Interviewer: The target is an acyl carrier protein from Lentzea, with this sequence: MTTVPPPASDTVLAAVSESLLELLGLTELHPETELVDSGVLSSLAMVGLIAKLERRFDIRIGKDDLELTNFRTPLAITRLVSAKTAATSAG

The starting minibinder is: NNNLSGLSPEERAKKFAKEYLKVDKKLIKAIKEGDEKKIEKAGDEMIKILVKYGFSEESGKAIYNLVYRFHPYKIKLQ

The two are predicted to dock like this:
């Protein structure tokens, strides 16, 4: 009804997926791919990802965000980032 | 830090990976041995590396706990 900004999760999913593809050297990645138990996202790569996400989205991923459930899949990461960027833009 | 600021992103990533993996080996060994003092010491070293490369101390501690307390990587240490 009123103007609707672009869906934050769609834009964020694309950016998260791009970041993961670059970090992992992959050409495609399903949003529900298990990253942690599969070994696709090593602990070293996870640390690099966190830094990459903070810089790209100008967010802080802190203690309360650093839980395994938030990093299991590209979609989970997207939901975390979307929540943090949406909170910033809600004003 | 001049040492990091003069590096390309690729060089910085390689340097970080070297430092990280060195301490990761210490942590894995200490965990296998069940040596709580060595685990705590190597954990502190890991947090220092994370802070050196741009994380806050709080975030560094949280990452350490995520990787070594709740992460399947602990399962691979068996």
């Amino acid at each position: 009804m009123t103007t609707v900004p672009p869906p934050a999760s769609d834009t964020v999913l694309a950016a998260v997926s791009e970041s993961l593809l670059e970090l992992l050297g992959l050409t495609e990645l399903h949003p529900e791919t298990e990253l942690v138990d599969s070994g696709v996202l090593s602990s070293l790569a996870m640390v690099g990802l966190i830094a990459k996400l903070e810089r790209r989205f100008d967010i802080r991923i802190g203690k309360d965000d650093l839980e395994l459930t938030n990093f299991r899949t590209p979609l989970a990461i997207t939901r975390l980032v979307s929540a943090k960027t949406a909170a910033t833009s809600a004003g | 830090n001049n040492n990091l600021s003069g590096l390309s992103p690729e060089e910085r990533a390689k340097k970080f990976a070297k430092e990280y993996l060195k301490v990761d080996k210490k942590l894995i060994k200490a965990i296998k041995e069940g040596d709580e003092k060595k685990i705590e010491k190597a954990g502190d070293e890991m947090i220092k590396i994370l802070v050196k490369y741009g994380f806050s101390e709080e975030s560094g501690k949280a990452i350490y706990n995520l990787v070594y307390r709740f992460h399947p990587y602990k399962i691979k240490l068996q």

Designer: All structures and binding changes here come from computational prediction, not measurement.

Interviewer: The first mutant takes binder Ala62 to Pro. That alanine, in helix 3, touches target Lys63 and Leu66. What happens?

Designer: It is a predicted loss. Proline keeps only target Lys63, and the binder shifts, probably because proline disturbs the helix.

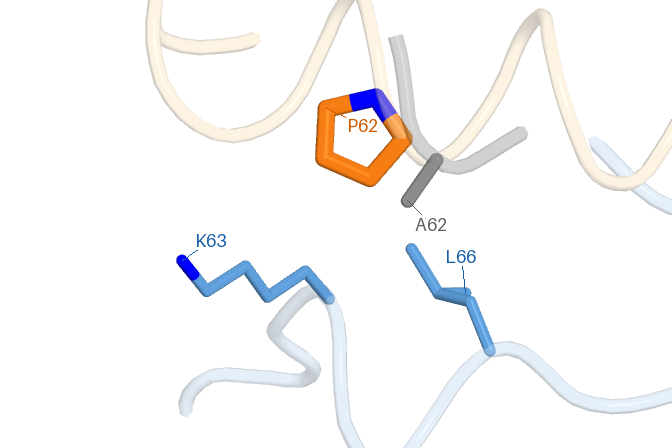
Ala62 to Pro near target Lys63 and Leu66, with the old side chain gray, the new one orange and target residues blue. These views use one predicted model apiece and draw its polar contacts as dashes; a bond that most other predictions lack is treated as absent in the text.

Interviewer: What about binder Leu66 to Ala? It lies against the target's own Leu66, Glu67 and Leu68.

Designer: Predicted binding is reduced. Alanine just grazes target Leu66 and the pose moves, suggesting this loop needs a larger side chain.

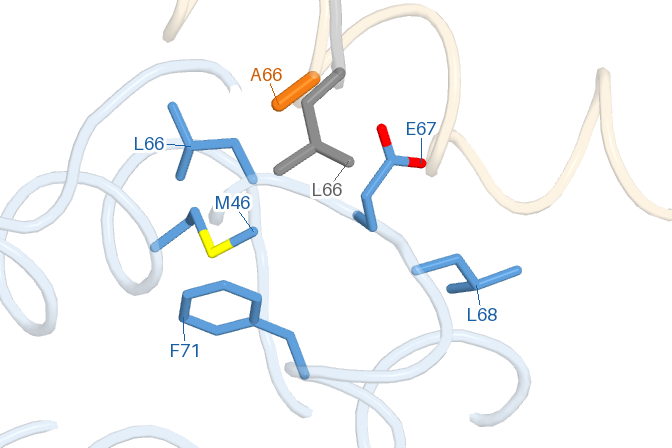
Leu66 to Ala near target Leu66, Glu67 and Leu68.

Interviewer: And binder Leu66 to Phe together with Val67 to Ile? The leucine meets that same loop, and the valine touches target Ser43.

Designer: The pair gives a predicted gain and enters the parent sequence. In a shifted pose, Phe66 keeps the loop and adds target Met46 and Phe71, while Ile67 adds Met46 and Val47. Binder Phe70 also meets target Val36, Met46 and Leu68. Fuller hydrophobic packing is the likely reason, though neither substitution can be credited alone.

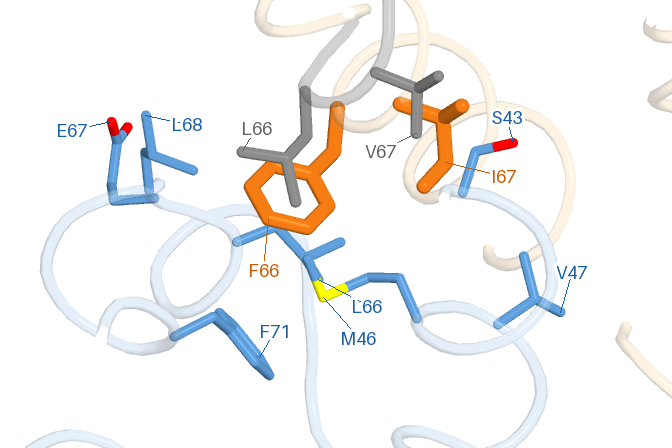
Leu66 to Phe and Val67 to Ile near target Ser43, Met46, Val47, Leu68 and Phe71.

Interviewer: Binder Phe55, in a loop, covers target Val47, Ile50 and Ala51. How does Phe55 to Ile fare?

Designer: It brings a large predicted loss. Isoleucine makes no lasting contact, so being hydrophobic seems insufficient without the ring's reach.

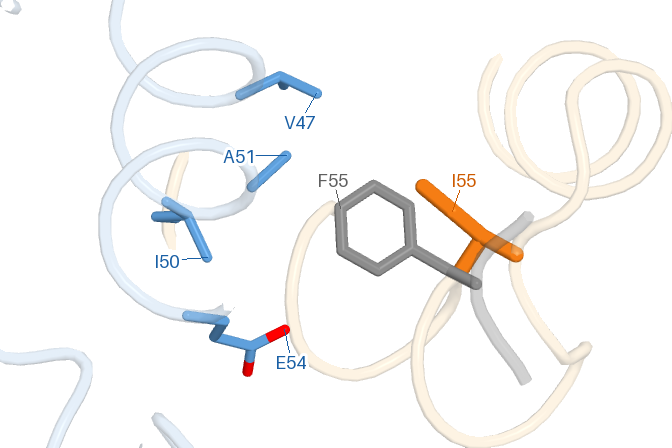
Phe55 to Ile near target Val47, Ile50 and Ala51.

Interviewer: Next is binder Phe66 to Glu, replacing the ring that meets target Met46, Leu66, Glu67, Leu68 and Phe71.

Designer: That is predicted to be very harmful, and the binder cannot be placed reliably. A negative charge probably suits neither the greasy patch nor the target's nearby Glu67.

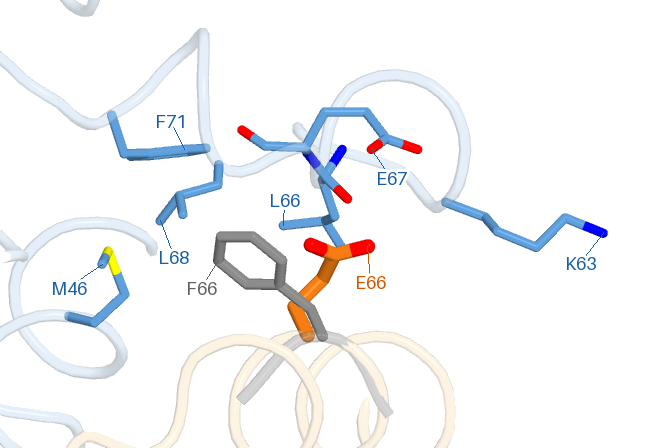
Phe66 to Glu, overlaid on the parent's pose, near target Met46, Glu67, Leu68 and Phe71.

Interviewer: And binder Phe66 to Asp, at the same patch?

Designer: Another large predicted loss, again with no dependable pose. The shorter acid presumably has the same problem.

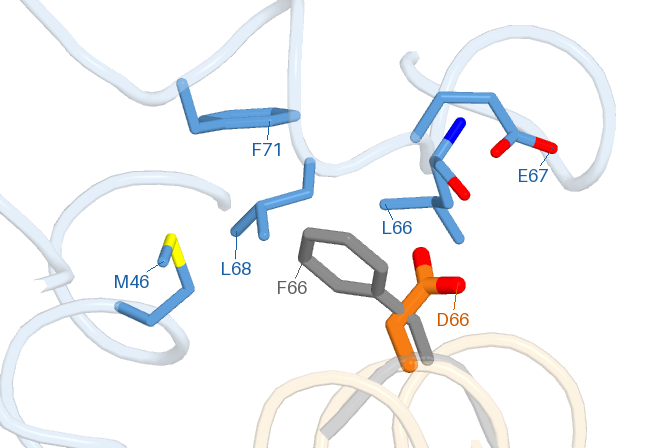
Phe66 to Asp, overlaid on the parent's pose, near target Met46, Glu67, Leu68 and Phe71.

Interviewer: In helix 2, binder Leu50 touches target Val47. What does Leu50 to Gln do?

Designer: It reduces predicted binding. Glutamine still reaches Val47, so the contacts don't explain it, though a polar amide may fit less well than leucine.

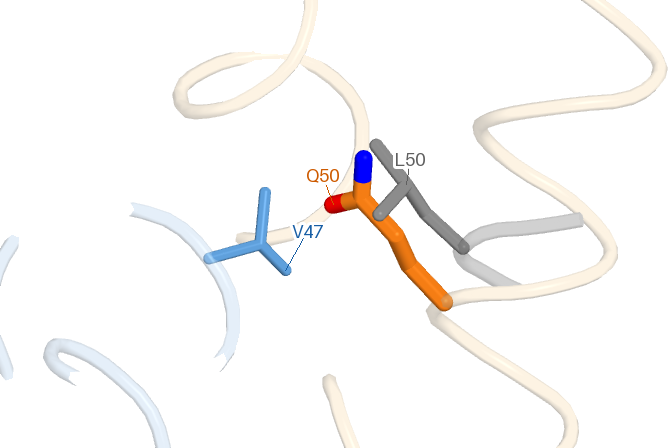
Leu50 to Gln beside target Val47.

Interviewer: What of binder Ile63 to Ala? The isoleucine rests against target Ile50.

Designer: Predicted binding falls sharply. Alanine merely brushes target Leu66, while binder Phe66 loses target Leu68, and binder Phe70 loses Val36 and Met46. The isoleucine may help seat all of helix 3.

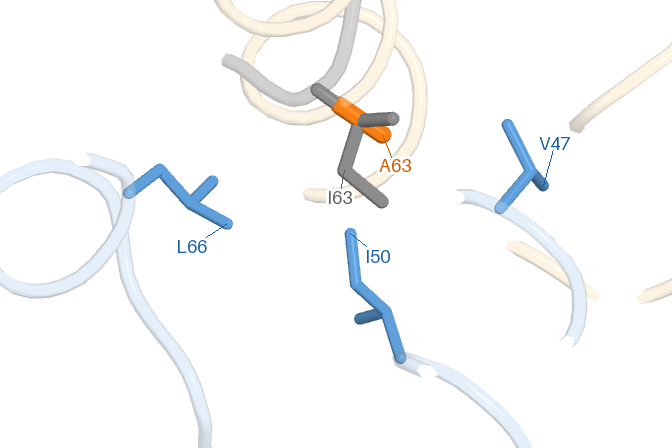
Ile63 to Ala near target Val47, Ile50 and Leu66.

Interviewer: Now binder Tyr20 to Leu with Arg69 to Lys. The tyrosine hydrogen-bonds to target Ser43 and lies against Ser43, Leu44 and Val47; the arginine skims target Leu66 and Glu67.

Designer: Together they are predicted to be very harmful. Leu20 keeps Leu44 and Val47 but loses Ser43, and Lys69 finds no stable partner. Binder Phe16 and Ala17 also leave target Leu44. Helix 1 seems to loosen, but either substitution could be responsible.

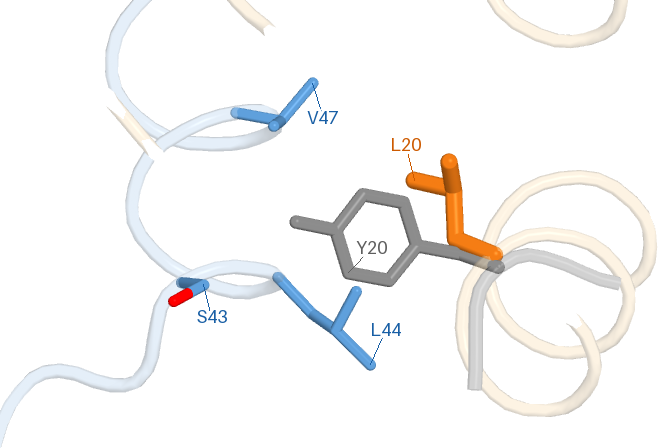
Tyr20 to Leu near target Ser43, Leu44 and Val47.

Interviewer: How about binder Phe55 to Thr, where the ring covers target Val47, Ile50 and Ala51?

Designer: A predicted loss. Threonine makes no consistent contact, and binder Ile63 loses target Ile50. Like isoleucine, it is probably too short.

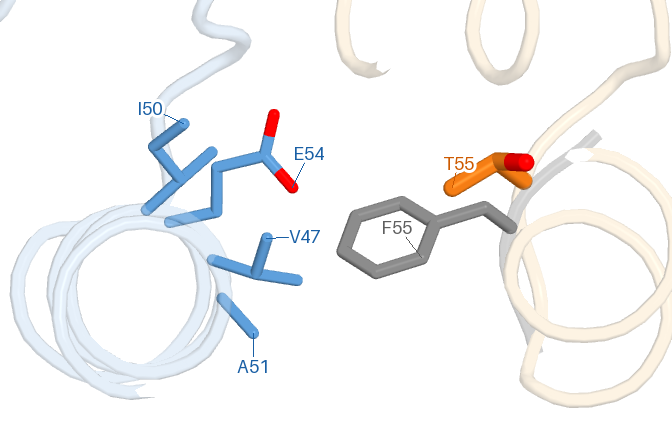
Phe55 to Thr near target Val47, Ile50 and Ala51.

Interviewer: Binder Leu21 touches target Leu44. What comes of Leu21 to Glu?

Designer: It is predicted to be harmless, but with no real gain the parent sequence stays. Glutamate still touches Leu44, perhaps using its carbon stem while the charge faces water.

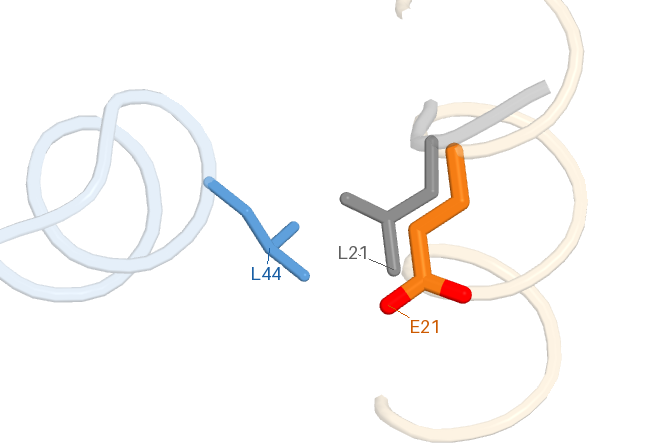
Leu21 to Glu beside target Leu44.

Interviewer: And binder Asp24 to Leu? The aspartate only grazes target Ser43.

Designer: Predicted binding is greatly reduced. Leucine grazes Ser43 too, but contacts elsewhere rearrange: binder Glu58 forms a salt bridge with target Arg60, while binder Leu50 and Ile67 lose target Val47. A polar group may be needed beside the serine, though so faint a contact explains little.

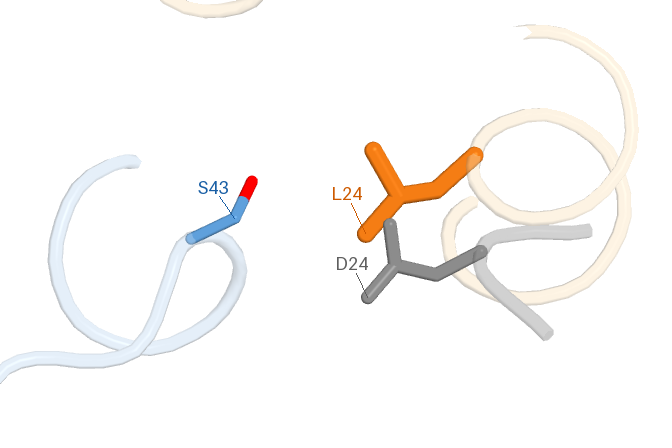
Asp24 to Leu beside target Ser43.

Interviewer: Binder Lys74 has no lasting contact with the target. What does Lys74 to Met give?

Designer: A predicted gain, which is carried forward. Methionine reaches target Val36, likely extending the hydrophobic interface where a charged tip had little to offer.

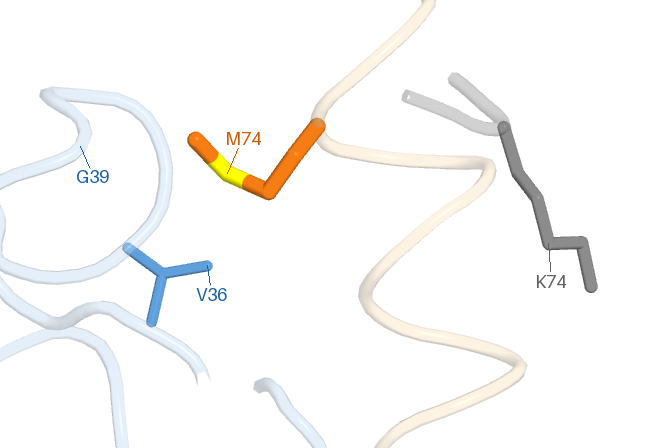
Lys74 to Met near target Val36 and Gly39, with the old binder overlaid on the new pose.

Interviewer: What about binder Tyr20 to Phe? The tyrosine hydrogen-bonds to target Ser43, including its backbone, and also touches Leu44 and Val47.

Designer: Predicted binding is improved, and Phe20 joins the parent sequence. The hydrogen bonds go, but the ring still meets Ser43, Leu44 and Val47. Its packing apparently matters more than the hydroxyl.

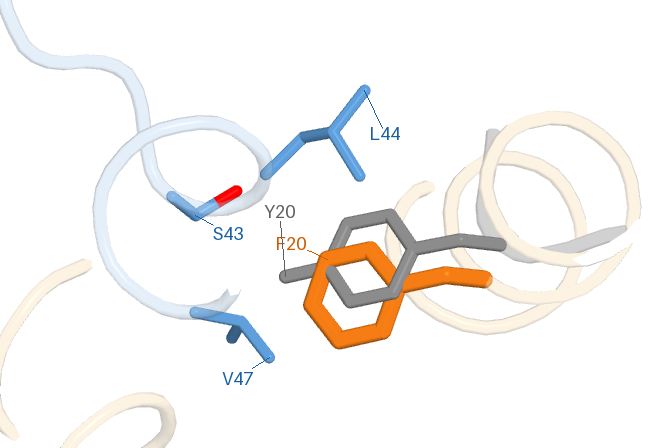
Tyr20 to Phe near target Ser43, Leu44 and Val47.

Interviewer: Binder Leu50 now only brushes target Val47. How does Leu50 to Met do?

Designer: It is a large predicted loss. Methionine does contact Val47, but binder Ile67 loses that residue, Phe55 loses target Ala51, and Tyr73 loses a hydrogen bond to target Asp37. Given the glutamine result too, leucine's branched shape may support the surrounding packing.

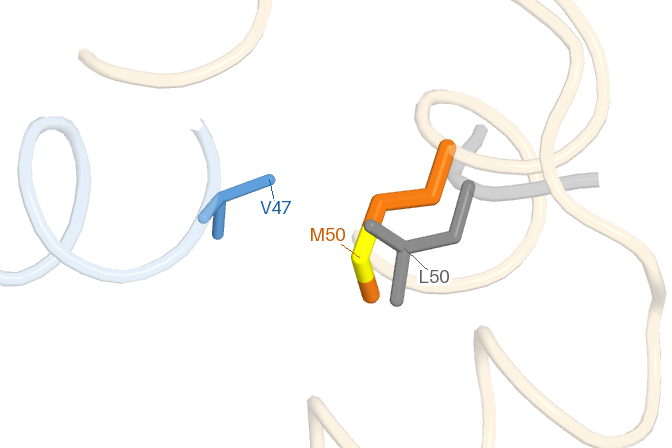
Leu50 to Met beside target Val47.

Interviewer: And binder Lys76 to Ala, where the lysine has no stable target partner?

Designer: That is predicted to be helpful and is kept. Alanine has no partner either, and binder Ile67 loses target Ser43 and Val47, so the contacts don't explain the gain. Alanine might stabilize the helix.

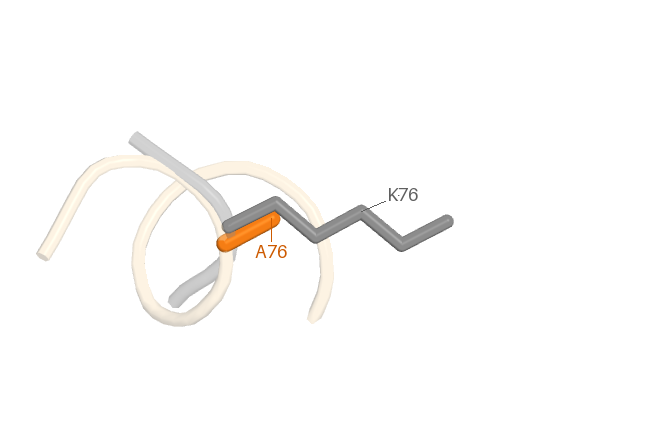
Lys76 to Ala, with no target residue close enough to draw.

Interviewer: Binder Tyr73 hydrogen-bonds to target Asp37 and Arg72 and lies against Asp37 and Leu68. What follows from Tyr73 to His?

Designer: Predicted binding is essentially unchanged, so tyrosine stays. Histidine keeps the Asp37 bond and the Leu68 contact but loses Arg72. Binder Ile67 regains target Ser43 and Val47, which may compensate.

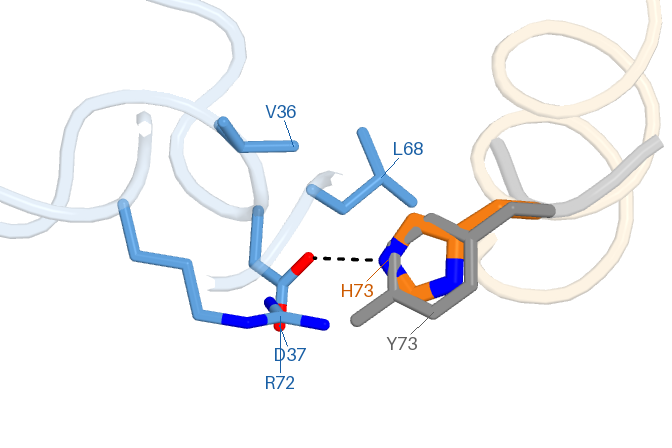
Tyr73 to His near target Asp37, Leu68 and Arg72.

Interviewer: Which design is best overall?

Designer: The one carrying Tyr20 to Phe, Leu66 to Phe, Val67 to Ile, Lys74 to Met and Lys76 to Ala. It shows a large predicted gain over the start, with a confidently modelled interface. Its sequence is: NNNLSGLSPEERAKKFAKEFLKVDKKLIKAIKEGDEKKIEKAGDEMIKILVKYGFSEESGKAIYNFIYRFHPYMIALQ

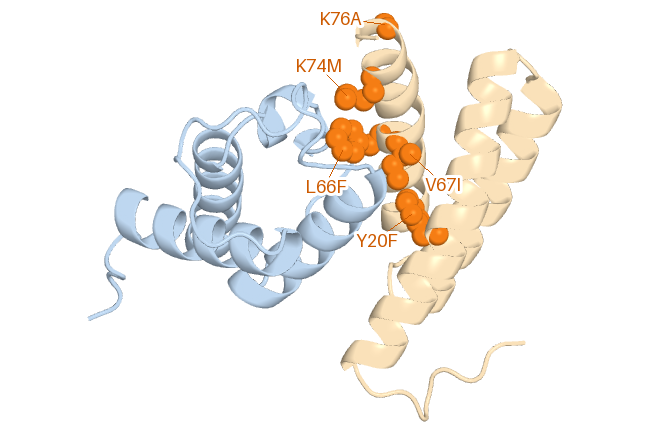
The final complex, with the target pale blue, the binder pale orange and substituted side chains as orange spheres.

Interviewer: So what does this target want from a binder?

Designer: The predictions favor broad hydrophobic coverage, much of it aromatic. On the target helix spanning Ser43 to Ala51, that means phenylalanines at binder positions 20 and 55, supported by Phe16 and Ile63. Against target Met46, Leu68 and Phe71, they favor a bulky nonpolar residue at binder position 66, with Phe70 alongside and Met74 reaching target Val36.

Polar groups belong at selected spots: binder Asp24, which hydrogen-bonds to target Ser43 in the final model, and tyrosine or histidine at binder position 73, facing target Asp37. Binder position 21 tolerates glutamate, and 76 does better with alanine than lysine.

On the binder, the predictions argue against acids at 66, smaller side chains at 55, 63 or 66, proline at 62, leucine at 24, and trading Leu50 for glutamine or methionine.